The target is a DUF4873 domain-containing protein from Rhodococcus.

Target sequence: MSDFSADTGEDHGEPDGYSGRALVTVGAHPTLALDVQLVGHFEPISGRYLWQGRVRKLAESMPDGVRVGPGAELEIETPEGSGIATVSSIDLWGSHMIEGRSGRPFAAMEDTEGLL

Starting binder sequence: AEEMFRRLKELTLALIRAARSDEEKENIMFMFYVGFNRIVRKVPPGSPEARRLRRKYERAKNEIIAIILEKRRQQ

Structure prediction before any mutation:
């Protein structure tokens, strides 16, 4: 399993991601400014960039009677880019866990990860 | 991948038991989600192994949530 460690040996320190305010849009509803935490990585075996994250306070920011559950699509815009994600679950604290469906909505340090 | 998940679960449990605040627990559980996704993405999508890992993740998540809720009741 030593080869597996080489795939995860991104010691260049700065994990790809974004933490802060983002513009989040669910369908035709008004765009919301919410706190998000997004984390991504290059997956060496598939050669694809994968990302996921959480969106805080989305449920309580929606109009009364509007529910956002697993499977819902979100547009996410950060100062570093935009992307589309699907809600995977809602955690114990009410945050929406999301899985990226598009390119990442943040800058990445791809040159330092290209060794595999 | 099964061994990596087992170790991730053990680490998550240890961190949850040591956590002193609800905010720490929230962040630990987010890192559990991220760690699981990194592990499951190393196996073929839709494979029996991927499905088995997802089932293990869901069970572990429910176990840890139960621990968190019990600690809340104890103050």

All structures and effects on binding described here are a prediction model's informed guesses, not measurements.

The first candidate changes Arg41 to His in the binder's second helix, where the arginine rests against the target's Leu50. Judged against the starting design, the predicted effect on binding is a large improvement. The histidine keeps the Leu50 contact and adds a hydrogen bond to target Glu99. Elsewhere, binder Tyr33 settles against target Ser88, and binder Lys42 against target Ile45. The compact ring probably places a hydrogen-bonding group better than the long, flexible arginine does. This candidate becomes the running best.

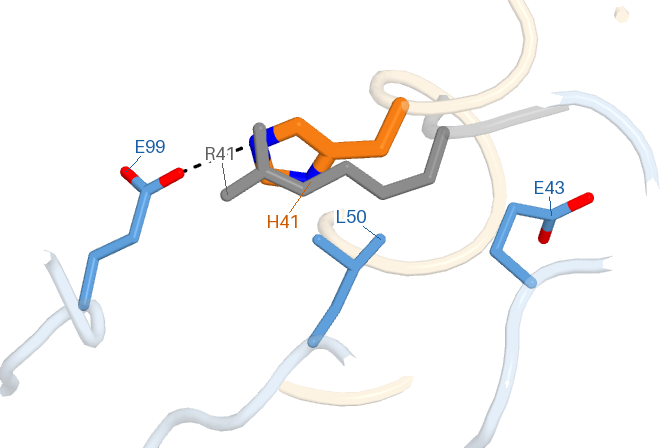
Arg41 to His, with the old side chain in gray, the new one in orange, and target Glu43, Leu50 and Glu99 in blue. Throughout, dashed lines are the polar contacts of just the one model drawn; the text counts only contacts that most of the models share.

The next candidate pairs Arg38 to Glu in helix 2 with Arg72 to Pro in helix 3. Arg38 lies against the target's own His41, while Arg72 only grazes target Leu92 and Trp93. The predicted verdict is detrimental, and both mutations are dropped. Glu38 still meets target His41, but Pro72 has no lasting contact. Proline lacks the backbone hydrogen that a helix needs and may fray helix 3, although the charge reversal could also contribute.

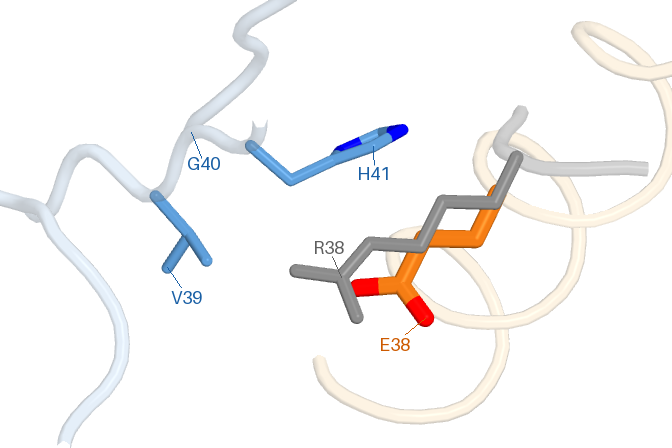
Arg38 to Glu beside target Val39, Gly40 and His41.

Lys25 to Glu reverses the charge of a helix 2 residue that leans on target Trp93. Computed binding is essentially unaltered, so the running best stands. Glutamate leans on the same ring, which suggests that the contact depends on the carbon stem of the side chain more than on the charge at its tip.

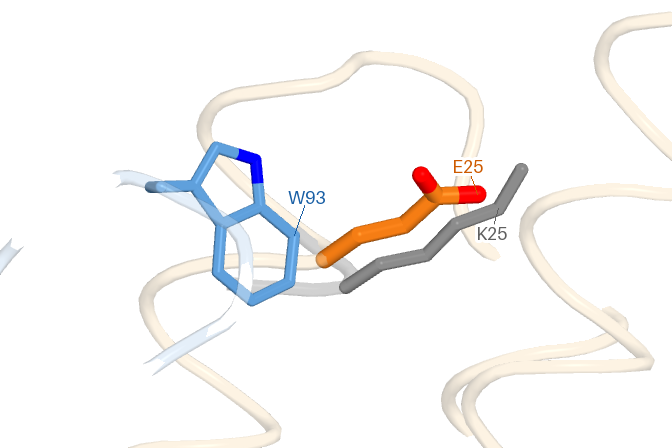
Lys25 to Glu beside target Trp93.

Asn27 to Asp alters a helix 2 residue that hydrogen bonds to target Arg54. The modelled effect, judged against the running best, is neutral, and Asn27 stays. The aspartate forms salt bridges with both Arg54 and Arg56 of the target. Charged groups must shed some water to pair up, and that cost may cancel the new attraction.

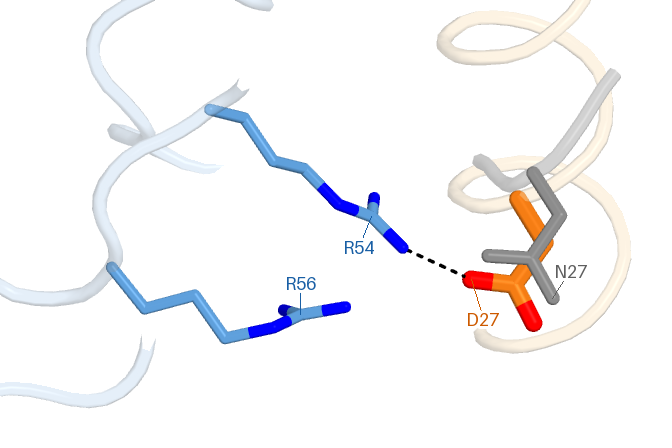
Asn27 to Asp with target Arg54 and Arg56.

Asp22 to Asn and Phe30 to Trp come together in helix 2. Asp22 touches and hydrogen bonds to target Trp93, while Phe30 sits among target Gln37, Val39, Gly53, Arg54 and Met97. The prediction rates this pair strongly detrimental, and neither is kept. Trp30 has the same neighbours, but Asn22 hardly reaches Trp93. Binder Tyr33 loses its packing against target Ser88 and its hydrogen bond to the backbone of target Ile98, and binder Lys42 loses a salt bridge to target Glu43. Binder Glu26 does gain a backbone hydrogen bond to target Arg54. The larger ring may nudge the helix out of place, but its effect cannot be separated from the change at position 22.

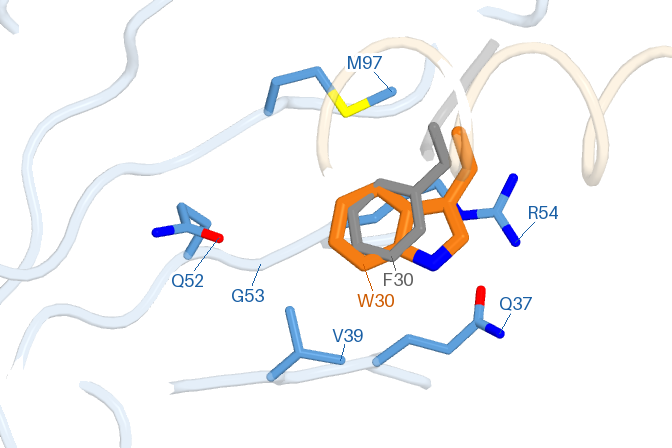
Phe30 to Trp among target Gln37, Val39, Gly53, Arg54 and Met97.

Another helix 2 pair is Lys25 to Ala and Lys42 to Leu. Lys25 contacts target Trp93, and Lys42 forms a salt bridge with target Glu43 while lying against target Ile45. Binding is computed to be about the same, so the pair is set aside. Ala25 still reaches Trp93, and Leu42 touches Glu43 without any charge pairing. Unless the mutations offset each other, that salt bridge seems to be worth little.

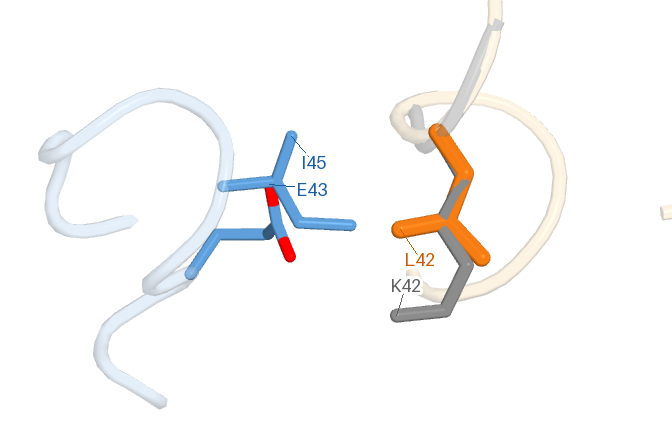
Lys42 to Leu near target Glu43 and Ile45.

Val34 to Tyr puts an aromatic ring where helix 2 meets target Val39 and Gln52. The expected effect on binding is a reduction, and valine is retained. Tyrosine touches the same target residues, while binder Tyr33 loses its packing against target Ser88. Extra bulk that finds no new partner and disturbs a neighbour suggests that space here is limited.

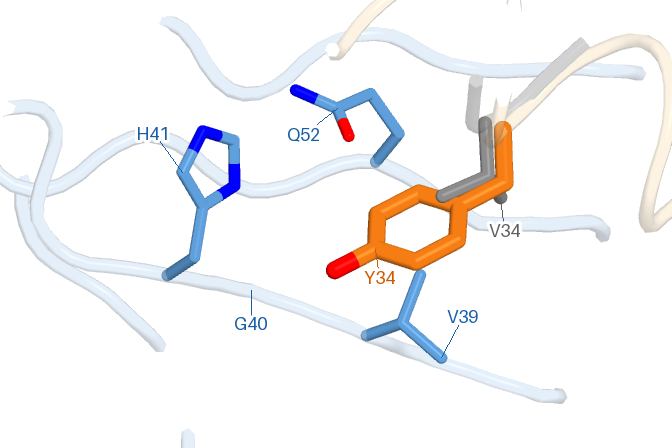
Val34 to Tyr with target Val39, Gly40, His41 and Gln52.

The following candidate combines Val34 to Ile with Ile68 to Met. Val34 faces target Val39 and Gln52, and Ile68, in helix 3, rests on target Leu92 and Trp93. The computed verdict is detrimental, leaving the running best unchanged. Ile34 keeps the valine's partners, whereas Met68 holds Trp93 but loses Leu92. Crowding at position 34 would agree with the tyrosine result, though the lost Leu92 contact is also a plausible cause.

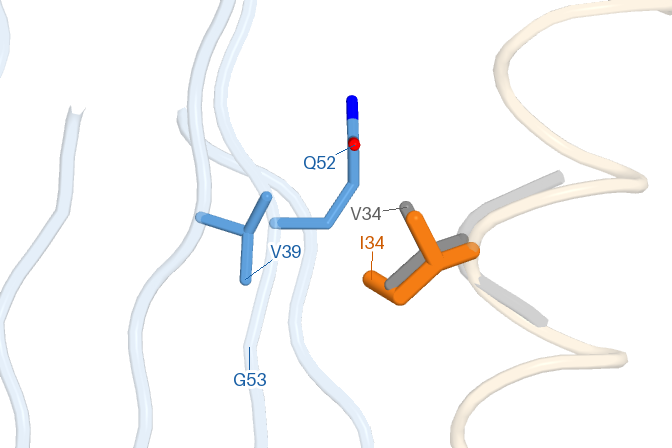
Val34 to Ile with target Val39, Gln52 and Gly53.

Lys25 to Ala returns, now with Tyr33 to Phe. Lys25 lies on target Trp93. Tyr33, midway along helix 2, contacts target Gln52, Ser88, Met97 and Ile98, with hydrogen bonds to Ser88 and the Ile98 backbone. The computation gives tighter binding, and both mutations join His41 in the running best. Ala25 keeps its Trp93 contact. Phe33 gives up Ser88 and the hydrogen bonds but retains the other partners, and binder Asn37 now touches target Glu99. Perhaps the hydroxyl's bonds do not repay the cost of taking it out of water. The earlier candidates altering position 25 make little difference, but neither mutation is tested alone, so the gain belongs to the pair.

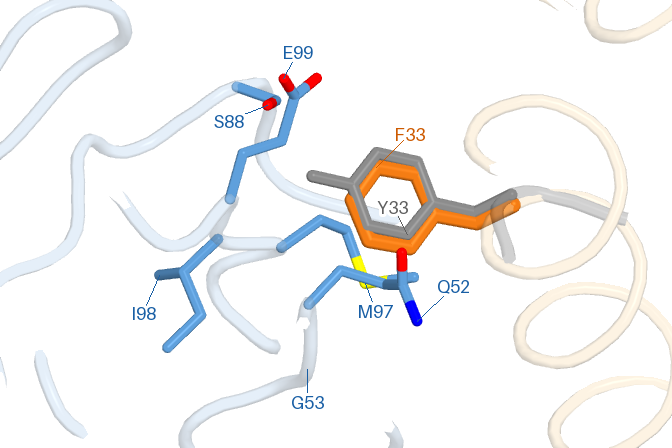
Tyr33 to Phe among target Gln52, Ser88, Met97, Ile98 and Glu99.

Next come Glu10 to Asp and Asp22 to Glu. Glu10, in helix 1, has no persistent contact with the target, while Asp22 rests against target Trp93 and hydrogen bonds to it. Relative to the new running best, the predicted effect is neutral, and neither is adopted. Asp10 also lacks a steady partner. Glu22 keeps the hydrogen bond but not the packing, and binder Ile68 picks up target Leu92. Either acid appears able to serve Trp93.

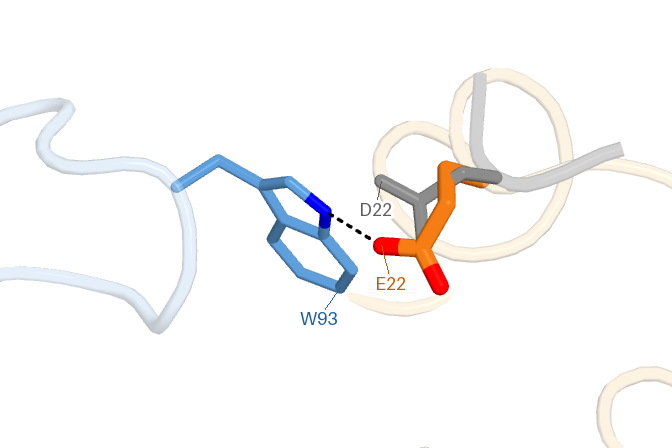
Asp22 to Glu beside target Trp93.

Asp22 to Glu is then paired with Glu23 to Lys. Asp22 is the hydrogen-bond partner of target Trp93, and its helix 2 neighbour Glu23 makes no regular target contact. The modelled verdict is inconsequential, so the running best holds. Glu22 preserves the hydrogen bond, and Lys23 comes near the likewise positive target Arg56. Binder Val34 loses target Gln52 and binder Ile65 loses target Leu92, apparently at little cost.

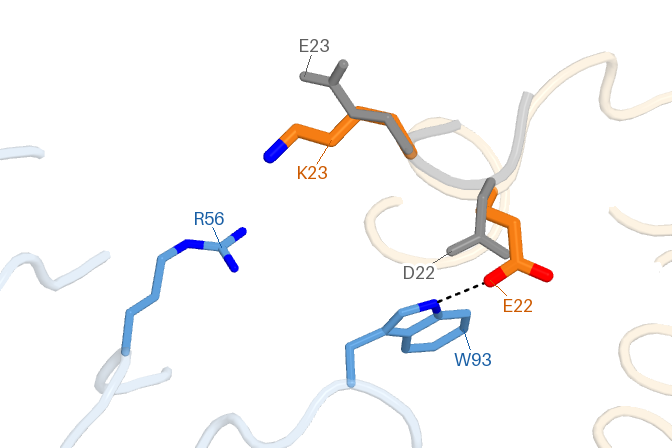
Asp22 to Glu and Glu23 to Lys with target Arg56 and Trp93.

Asp22 to Glu alone isolates the change beside target Trp93. Computed binding is again about the same, and Asp22 stays. The glutamate hydrogen bonds to Trp93 without lying against it, and binder Ile68 gains target Leu92. The extra methylene seems to be tolerated while the carboxylate can still reach the tryptophan.

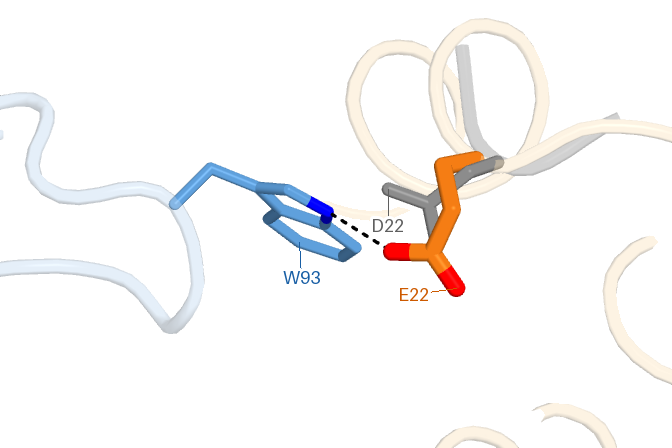
Asp22 to Glu, shown with target Trp93.

Glu23 to Lys alone reverses the charge at a position with no steady target partner. Its expected effect on binding is neutral, and it is not carried forward. Lys23 approaches target Arg56, and binder Val34 loses touch with target Val39. Like charges repel, but a flexible lysine at the rim of an interface may be well screened by water.

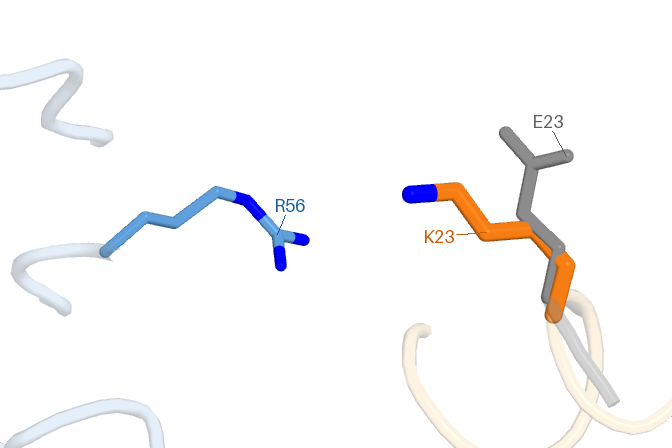
Glu23 to Lys near target Arg56.

Phe30 to Ser removes the helix 2 ring that covers target Gln37, Val39, Gly53, Arg54 and Met97. The predicted verdict is strongly detrimental, and Phe30 is retained. The binder can no longer be placed reliably on the target, so there are no new contacts to interpret. Because glycine has no side chain, Gly53 probably leaves a hollow in the target's sheet that phenylalanine fills and a small, polar serine cannot.

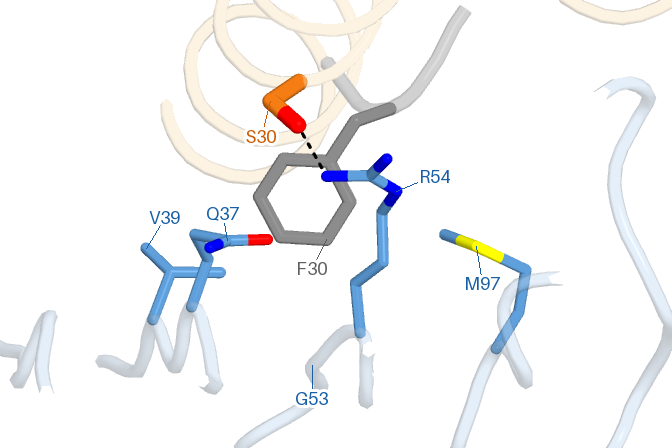
Phe30 to Ser with target Gln37, Val39, Gly53, Arg54 and Met97.

Arg38 to Thr shortens the helix 2 residue lying against target His41. Binding is computed to be essentially unchanged, and the running best keeps its arginine. Threonine maintains the contact, while binder Asn37 loses target Gln52. Neither length nor positive charge seems necessary here. This casts more suspicion on the proline in the earlier pairing with Glu38, although threonine does not test a negative charge.

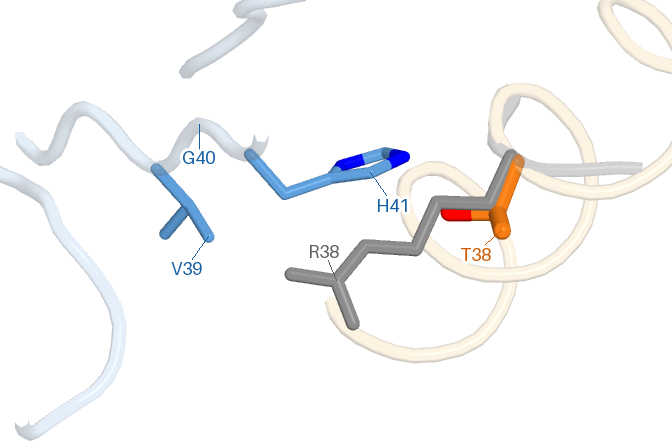
Arg38 to Thr beside target Val39, Gly40 and His41.

Glu23 to Lys now accompanies Asn37 to Val, also in helix 2. Glu23 has no stable partner, and Asn37 touches target Gln52 and Glu99. The modelled effect against the running best is neutral, so neither is kept. Lys23 makes no lasting contact, Val37 keeps both of the asparagine's neighbours, and binder Val34 loses target Gln52. The amide at position 37 appears dispensable when a side chain of similar size replaces it.

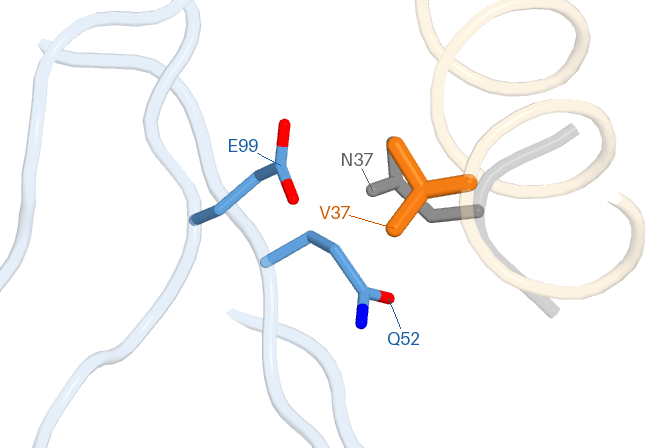
Asn37 to Val with target Gln52 and Glu99.

Glu26 to Leu replaces a helix 2 acid that forms salt bridges with target Arg54 and Arg56, rests on target Trp93, and sits near the negative target Asp91. The computed verdict is strongly detrimental, and the mutation is discarded. Leucine lies against Arg54 and Trp93 and makes a backbone hydrogen bond to Arg54, but the salt bridges are gone. Binder Asp22 also loses its hydrogen bond to Trp93. Binder Val34 and Ile65 part from target Gln52 and Leu92, respectively, although binder Ile68 gains Leu92. Pairing with the arginines probably outweighs any repulsion from Asp91 and helps position this end of the helix.

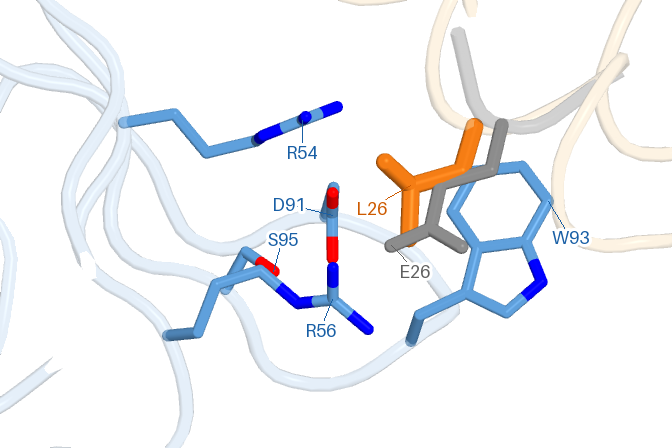
Glu26 to Leu among target Arg54, Arg56, Asp91 and Trp93.

The best design overall carries Lys25 to Ala, Tyr33 to Phe and Arg41 to His. It is predicted to bind far better than the starting design, and its interface is modelled with confidence.

Final binder sequence: AEEMFRRLKELTLALIRAARSDEEAENIMFMFFVGFNRIVHKVPPGSPEARRLRRKYERAKNEIIAIILEKRRQQ

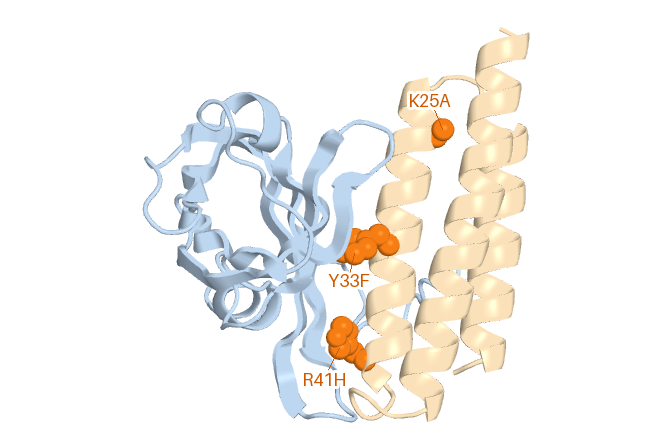
The final complex, with the target in pale blue, the binder in pale orange, and side chains that differ from the start as orange spheres.

For this target, the predictions favor a binder that lays helix 2 across the strands, with help from Ile65 and Ile68 of helix 3 at the target loop holding Leu92 and Trp93. The clearest anchors are binder Phe30, an aromatic ring over target Val39, Gly53 and Met97, and binder Glu26, an acid paired with target Arg54 and Arg56. Histidine is strongly preferred to arginine at binder position 41, beside target Leu50, although its hydrogen bond to target Glu99 does not persist in the final model. Phenylalanine at position 33 is favored together with alanine at 25. Valine is the best supported choice at 34, and either acid serves at 22.

Binder positions 23, 25, 27, 37, 38 and 42 tolerate at least some substitution, and extra salt bridges from position 27 bring no predicted gain. The predictions argue against a small polar residue at 30, a hydrophobic replacement for the acid at 26, and a bulky ring at 34. They also disfavor three pairs whose members are not tested separately: Asn22 with Trp30, Ile34 with Met68, and Glu38 with Pro72.